The target is a dienelactone hydrolase domain-containing protein from the Terrabacteria group, possibly a single domain of it.

Target sequence: MEASHVQAGPLNAYLARPVGGENLPAVIIIHEIFGLNDNIRDIARRFAREGYIALAVDLFSHGNKTLCMLRVTFDMIRNPLKSISMSDLDSSVKLLKEQPGVAPEQIGVIGFCMGGGYALAFAVHNQELRAASIFYGRTPGPLDSVKQACPVLGSYGEKDRYFSKQGRALQETMEKAGRPVDVKIYPNAGHSFFNDTRSSYNPEASADAWKRTLEWFRTYLPQKV

Starting minibinder sequence: DDDDDDDDDDEEDFFREIFFEFLEYLLAQAQNSTDPKDVALYIKLYQLIEEFLSSDDFNEDTFFDFFDELLEILKDMSKR

Predicted starting complex, target first:
Amino acid sequence: MEASHVQAGPLNAYLARPVGGENLPAVIIIHEIFGLNDNIRDIARRFAREGYIALAVDLFSHGNKTLCMLRVTFDMIRNPLKSISMSDLDSSVKLLKEQPGVAPEQIGVIGFCMGGGYALAFAVHNQELRAASIFYGRTPGPLDSVKQACPVLGSYGEKDRYFSKQGRALQETMEKAGRPVDVKIYPNAGHSFFNDTRSSYNPEASADAWKRTLEWFRTYLPQKV
Amino acid sequence: DDDDDDDDDDEEDFFREIFFEFLEYLLAQAQNSTDPKDVALYIKLYQLIEEFLSSDDFNEDTFFDFFDELLEILKDMSKR
Repeated sequence: MEASHVQAGPLNAYLARPVGGENLPAVIIIHEIFGLNDNIRDIARRFAREGYIALAVDLFSHGNKTLCMLRVTFDMIRNPLKSISMSDLDSSVKLLKEQPGVAPEQIGVIGFCMGGGYALAFAVHNQELRAASIFYGRTPGPLDSVKQACPVLGSYGEKDRYFSKQGRALQETMEKAGRPVDVKIYPNAGHSFFNDTRSSYNPEASADAWKRTLEWFRTYLPQKV
Repeated sequence: DDDDDDDDDDEEDFFREIFFEFLEYLLAQAQNSTDPKDVALYIKLYQLIEEFLSSDDFNEDTFFDFFDELLEILKDMSKR
């Protein structure tokens, strides 16, 4: 596999991919409040080993990092659909479409915590996305906007009561609209259960959620065209 | 009834945890920065967040009011 630091429009990013290949699906990876770190770069490499062109973006790329982090976090809480992060992520899709060997119609998004909220908002915003995998993310308001999203897989912890409630609302709304959605709430798991660098890490829930994510992306981002 | 009260407590606890982590980040940045303007910014942010977390008025409305105030302060400082 190959890995490098790249620029996706205004965003600093980490690109990991198979050496060579044709008609490769691609995935955008959106970090937690901690930014683009070794944990997120490792997830990009995990996708590359599975045959994806993986782009881990740094939403904190505008100006002073601390100020940007606060603005990005505030936008997530208030209204991510109106955030500059939406146009930033559109530039990430453009970068992925230019990658050698990419299947330009087979682009998905995955995100964690804050990045889970942004991944879902982006799936509402950008109609070119084919699949989303959301980890313990805030569901954007208005709730009805999620009816526009591509197929969504949601992974939440039962102990994470605020966010698991968000996940149940997401599933109910998309199901009523006839949109593909699958939300799983893991018993004994809390917030950030997928982050294996933190005490919140739940290995059983993480292994299952990873497997379900790969199955979801295999279904909706097939390598055939 | 009790479910409604639990929902408010869950959100409050979550946002408190986020801010505690942000306080640790700001302390580390202040200790490791050599630029006086950045150090002053990190200390200012630390103090504002710590004061807010210590407040008895921690709820959804004050949470959004605090974010608005914080963003205005940072916007003014970024013009320097």

All structures and binding changes described here come from a computer model, and none has been observed in an experiment.

## Variant 1: positions 14, 42 and 71

The binder takes three swaps at once, Phe14 to Thr, Tyr42 to Phe and Leu71 to Trp, and underperforms the starting design in silico. The model cannot place it on the target with confidence, so only the old contacts are informative.

In the starting design, Phe14 rests against target Phe163, Tyr42 against target Thr66, and Leu71 against target Leu70, Arg71 and Phe74. Threonine gives up an aromatic ring, phenylalanine drops a hydroxyl, and tryptophan needs much more room than leucine. Any of these could be responsible. The starting design remains the baseline.

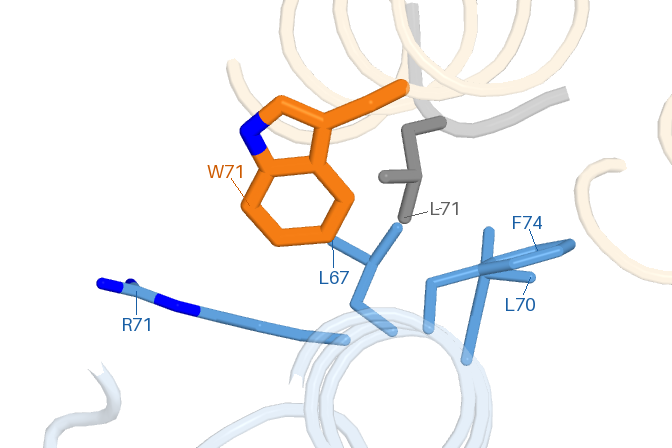
Binder Leu71 to Trp beside target Leu67, Leu70, Arg71 and Phe74, with the old side chain in gray, the new one in orange and target residues in blue. Dashes in these pictures mark polar contacts in a single prediction; the text goes by what most predictions agree on, which may be fewer bonds.

## Variant 2: positions 7, 22 and 64

Predicted affinity decreases when the binder's Asp7 changes to Ser, Phe22 to Gln and Phe64 to Tyr. Again, no reliable bound structure emerges.

In the baseline, Asp7 forms a salt bridge with target Lys165, Phe22 lies on target Met69 and Leu70, and Phe64 meets target Ile77. The swaps remove a charge and bring polar groups to nonpolar contacts. Burying such groups without hydrogen-bond partners is usually costly, but their effects cannot be separated here. None is kept.

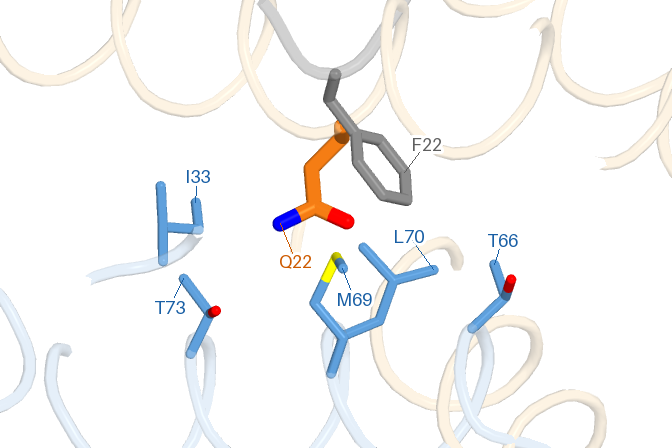
Binder Phe22 to Gln near target Ile33, Met69, Leu70 and Thr73, with the variant laid onto the baseline's pose.

## Variant 3: position 17

Swapping Glu17 to Phe, in the binder's first helix, gives a variant that outperforms the baseline in silico.

The glutamate has no consistent partner, whereas the new ring settles against target Cys113, Phe163 and His191. These side chains probably suit a flat, nonpolar group better than a carboxylate, which is costly to strip of water. Other contacts shift too. Binder Glu11 gains a salt bridge with target Arg138, and binder Phe64 reaches target Arg78. Meanwhile, binder Asp10 loses its bridge to target Arg161, and binder Tyr42 draws back from target Thr66. Phe17 joins the baseline.

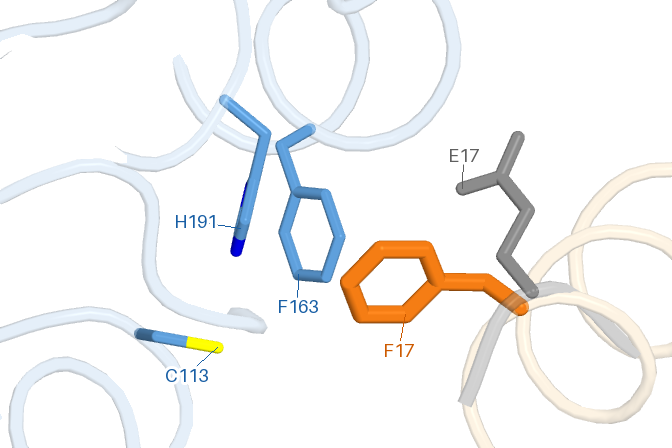
Binder Glu17 to Phe among target Cys113, Phe163 and His191, with the old binder laid onto the new pose.

## Variant 4: position 14

With Phe14 to Trp as its only swap, the binder underperforms in silico, and its position on the target becomes uncertain.

Phe14, about one helical turn from Phe17, now sits among target Ile77, Arg138, Tyr162 and Phe163. Tryptophan is also aromatic, so the likely difficulty is fitting its larger ring system between those neighbors. Threonine here was part of a weaker variant too, though with other swaps. The baseline keeps Phe14.

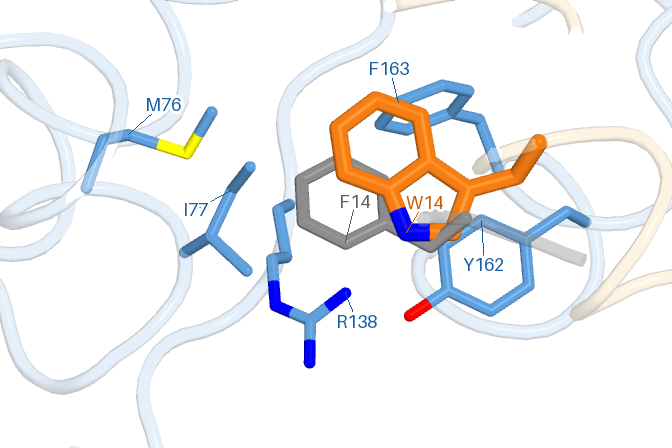
Binder Phe14 to Trp, shown with target Met76, Ile77, Arg138, Tyr162 and Phe163.

## Variant 5: position 13

Next comes Asp13 to Leu in the binder's first helix, and predicted affinity increases.

The aspartate makes no lasting contact, and the leucine only grazes target Arg161 and Tyr162. Farther away, binder Phe67 picks up target Thr73. Such modest changes do not fully explain the gain. Leucine favors a helix more than aspartate does, so it may also steady the segment carrying Phe14 and Phe17. The swap is carried forward.

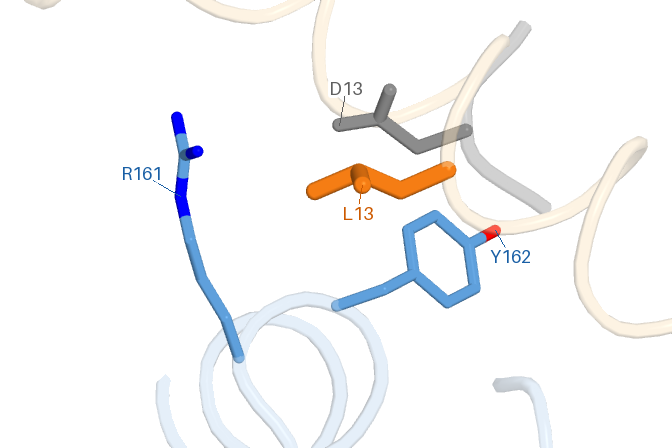
Binder Asp13 to Leu next to target Arg161 and Tyr162.

## Variant 6: position 71

Changing Leu71 to Lys, in the binder's third helix, raises predicted affinity.

In the baseline, the leucine contacts target Leu70, while the lysine lies against target Leu67. Its long carbon chain can cover nonpolar surface and leave the charged tip in water. Binder Lys75 also ceases to sit close to target Arg71, which may relieve repulsion between their positive charges. Lys71 enters the baseline.

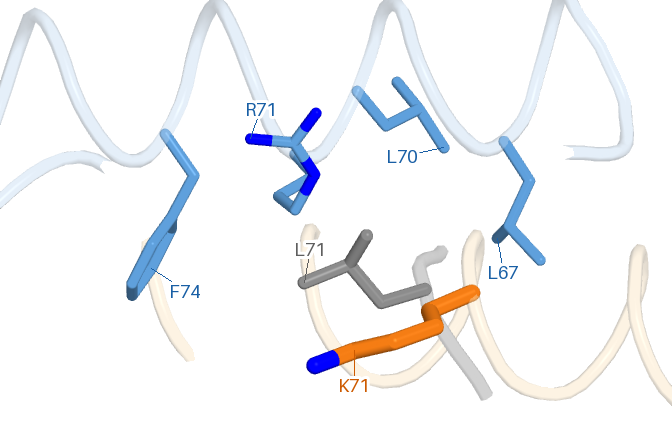
Binder Leu71 to Lys alongside target Leu67, Leu70, Arg71 and Phe74.

## Variant 7: position 64

The swap Phe64 to Leu, also in the binder's third helix, lowers predicted affinity.

The phenylalanine spans target Phe74, Ile77 and Arg78, but leucine merely brushes Ile77. Being hydrophobic is apparently not enough here, and the ring's reach and broad face seem to matter. Binder Asp7 regains a salt bridge with target Lys165, while binder Glu11 loses its bridge to target Arg138. Phe64 stays.

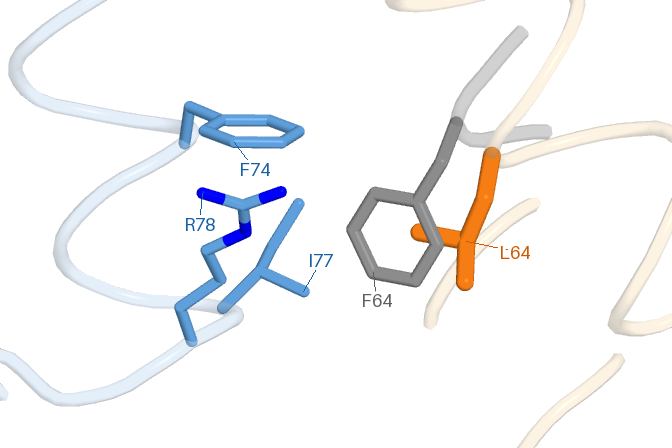
Binder Phe64 to Leu facing target Phe74, Ile77 and Arg78.

## Variant 8: positions 7, 29 and 78

Together, the binder swaps Asp7 to Gln, Gln29 to Glu and Ser78 to Leu outperform the baseline in silico.

None of the old residues holds a steady contact in this baseline, and Gln7 finds none either. Glu29, however, lies along target Lys65 and forms a salt bridge with it, while Leu78 reaches target Asn64. Binder Tyr25 gains a hydrogen bond to the backbone of target Thr66, and binder Leu74 leaves target Leu70. The charge pair and the extra packing are both plausible contributors, but neither is tested alone. All three swaps are kept.

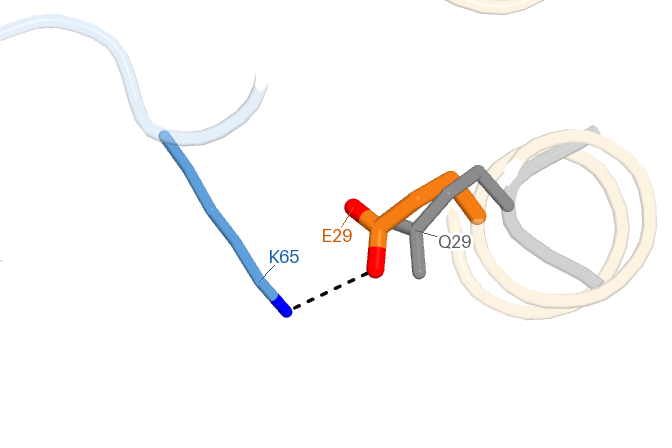
Binder Gln29 to Glu beside target Lys65.

## Variant 9: position 25

Trimming the binder's Tyr25 to Phe leaves predicted affinity essentially unchanged.

The tyrosine nestles against target Ile33, Lys65, Thr66 and Met69, and makes hydrogen bonds with Thr66, including to its backbone. Phenylalanine loses that bonding but keeps the packing and adds target Phe60. Elsewhere, binder Lys71 slips off target Leu70. The ring seems to do most of the work, perhaps because the hydroxyl could bond about as well with water. The baseline retains Tyr25.

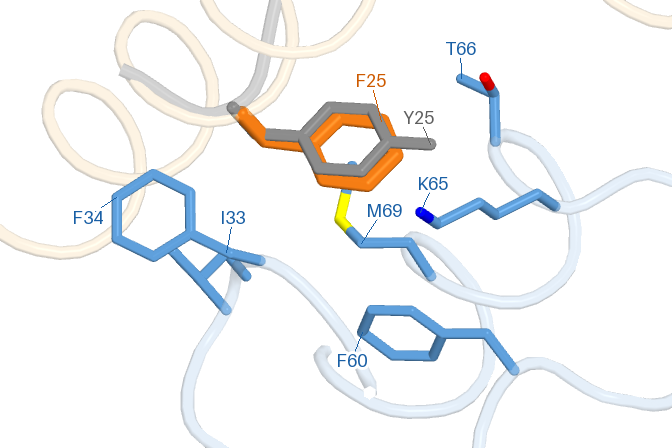
Binder Tyr25 to Phe among target Ile33, Phe34, Phe60, Lys65, Thr66 and Met69.

## Variant 10: position 74

Predicted affinity decreases sharply with Leu74 to Gln in the binder's third helix.

Both side chains touch target Thr66 and Leu67, and glutamine even adds hydrogen bonds to target Asn64 and the backbone of Leu67. Yet the binder's first helix suffers: Leu13 loses target Tyr162, Ala28 loses target Phe34, and Tyr25 loses its bond to the backbone of target Thr66. The amide may be costly to bury, or may shift the whole binder as it finds partners. New hydrogen bonds do not guarantee a better interface, and Leu74 stays.

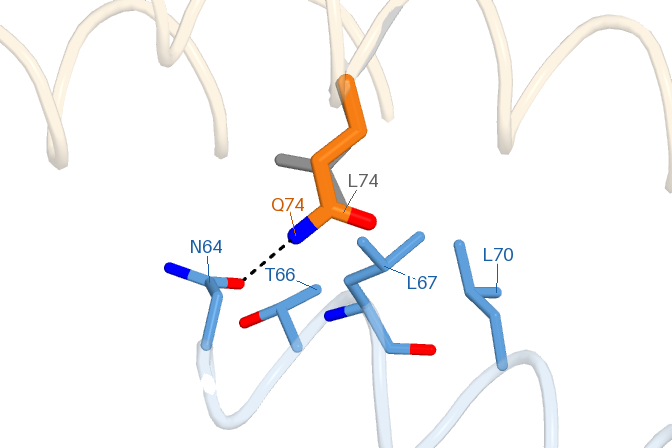
Binder Leu74 to Gln near target Asn64, Thr66, Leu67 and Leu70.

## Variant 11: positions 24, 42 and 78

A binder carrying Glu24 to Ser, Tyr42 to Ala and Leu78 to Gln underperforms by a wide margin in silico, with no trustworthy placement on the target.

In the baseline, Glu24 leans on target Phe34, Leu78 on target Asn64, and Tyr42 only skims target Thr66. The swaps shorten two side chains and make another polar. Losing the large tyrosine from the second helix might also loosen the binder's own fold. The loss cannot be assigned to any one swap, and all are dropped.

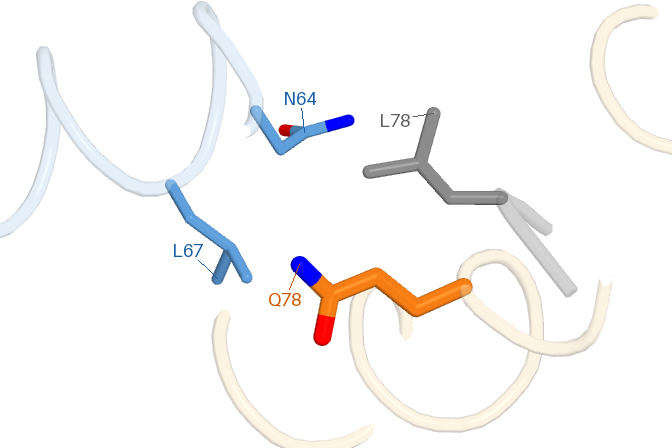
Binder Leu78 to Gln, shown with target Asn64 and Leu67.

## Variant 12: position 17

When the binder's Phe17 changes to Leu, predicted affinity decreases steeply.

Leucine still meets target Phe163 and His191 but no longer reaches Cys113. Along the same binder helix, Leu13 loses target Tyr162, Ile18 loses target Thr73, and Tyr25 loses target Ile33. Since phenylalanine does better than both glutamate and leucine, the site appears to need the ring's length and shape, which may help seat the entire helix. Phe17 remains in the baseline.

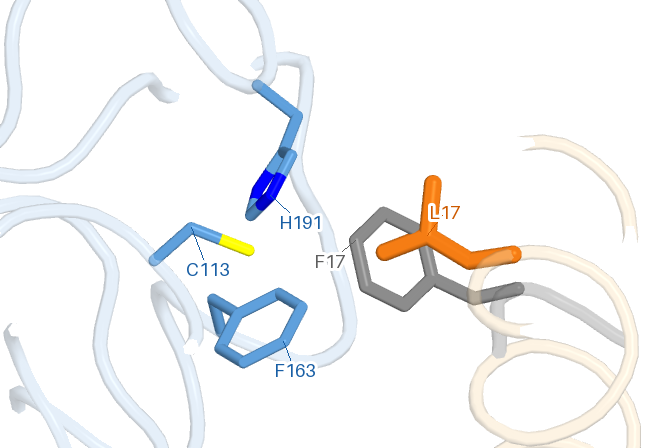
Binder Phe17 to Leu against target Cys113, Phe163 and His191.

## Variant 13: positions 21 and 67

Pairing Glu21 to Gln with Phe67 to Ile in the binder increases predicted affinity.

The partners do not change: binder position 21 still touches target Ile33, and position 67 still touches target Leu70 and Phe74. The contacts therefore leave the gain unexplained. A neutral amide may be easier than a charge to place beside isoleucine, or the smaller residue at 67 may fit more comfortably. Both swaps pass into the baseline.

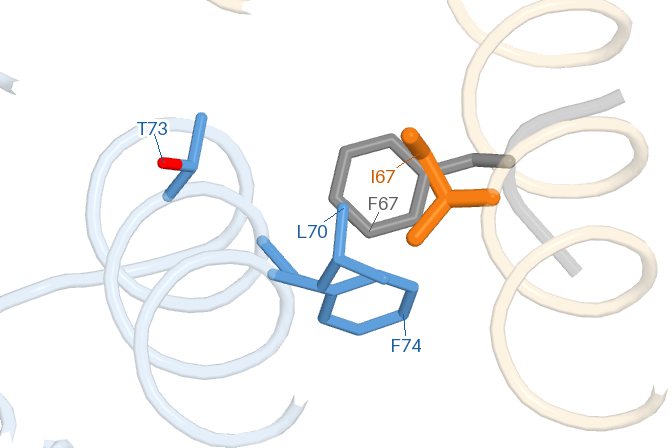
Binder Phe67 to Ile near target Leu70, Thr73 and Phe74.

## Variant 14: position 74

Shortening the binder's Leu74 to Val gives a variant that roughly matches the baseline in silico.

Valine keeps target Leu67 but lets go of Thr66, and binder Phe15 loses target Ile77. Set beside the glutamine result, this suggests that nonpolar character matters more here than exact size. With no clear gain, the baseline keeps leucine.

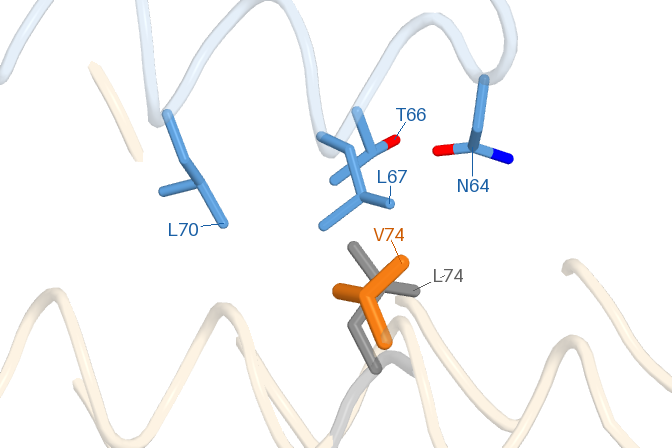
Binder Leu74 to Val beside target Asn64, Thr66, Leu67 and Leu70.

## Variant 15: position 45

Leu45 to Lys, in the binder's second helix, brings a large decrease in predicted affinity.

The leucine makes only glancing contact with target Thr66, and the lysine has no regular partner, which seems too small a change to explain the drop. However, binder Phe22 also loses target Ile33, and binder Ile67 loses target Phe74. Leu45 may support the first and third helices from within the binder's core, where a charge would be disruptive. The swap is not kept.

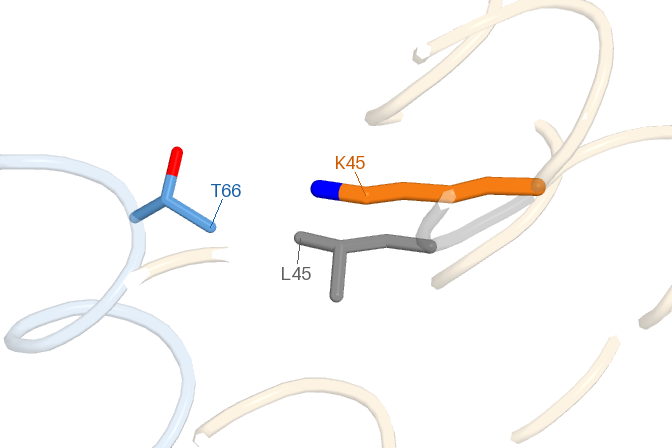
Binder Leu45 to Lys near target Thr66.

## What the predictions favor

The best design is variant 13, which far outperforms the starting design in silico and has a confidently modelled interface. It carries Asp7 to Gln, Asp13 to Leu, Glu17 to Phe, Glu21 to Gln, Gln29 to Glu, Phe67 to Ile, Leu71 to Lys and Ser78 to Leu.

Final sequence: DDDDDDQDDDEELFFRFIFFQFLEYLLAEAQNSTDPKDVALYIKLYQLIEEFLSSDDFNEDTFFDFIDELKEILKDMLKR

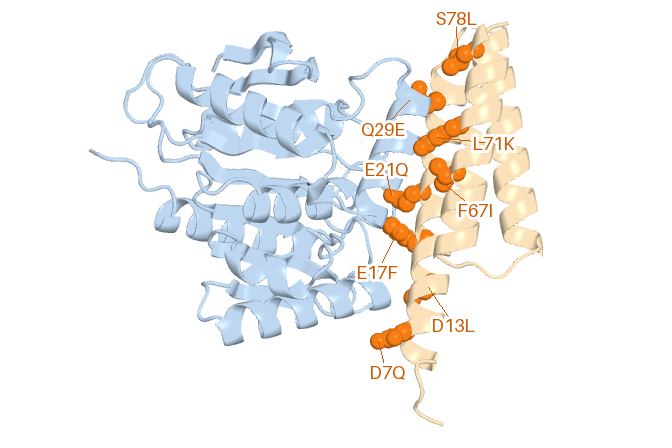
The whole final complex, with the target in pale blue, the binder in pale orange and side chains that differ from the start as orange spheres.

The binder's first and third helices carry the interface. The predictions favor phenylalanine at binder position 17, against target Cys113, Phe163 and His191; at 14, among target Ile77, Arg138, Tyr162 and Phe163; and at 64, across target Phe74, Ile77 and Arg78. Binder position 25 takes either tyrosine or phenylalanine, and 74 takes leucine or valine against target Leu67. Binder Ile18, Phe22 and Ile67 cover more of the target's largely nonpolar surface from Met69 to Ile77, though none is tested alone.

Around this center, the model favors the binder's Leu13 and Lys71. Its Gln21, Glu29 (paired with target Lys65), Ile67 and Leu78 belong to improved variants, but their individual contributions are unknown.

The predictions argue against shrinking the binder's rings at 17 or 64 to leucine, enlarging 14 to tryptophan, putting polar glutamine at 74, or placing lysine at 45, where leucine seems to support the helices that face the target.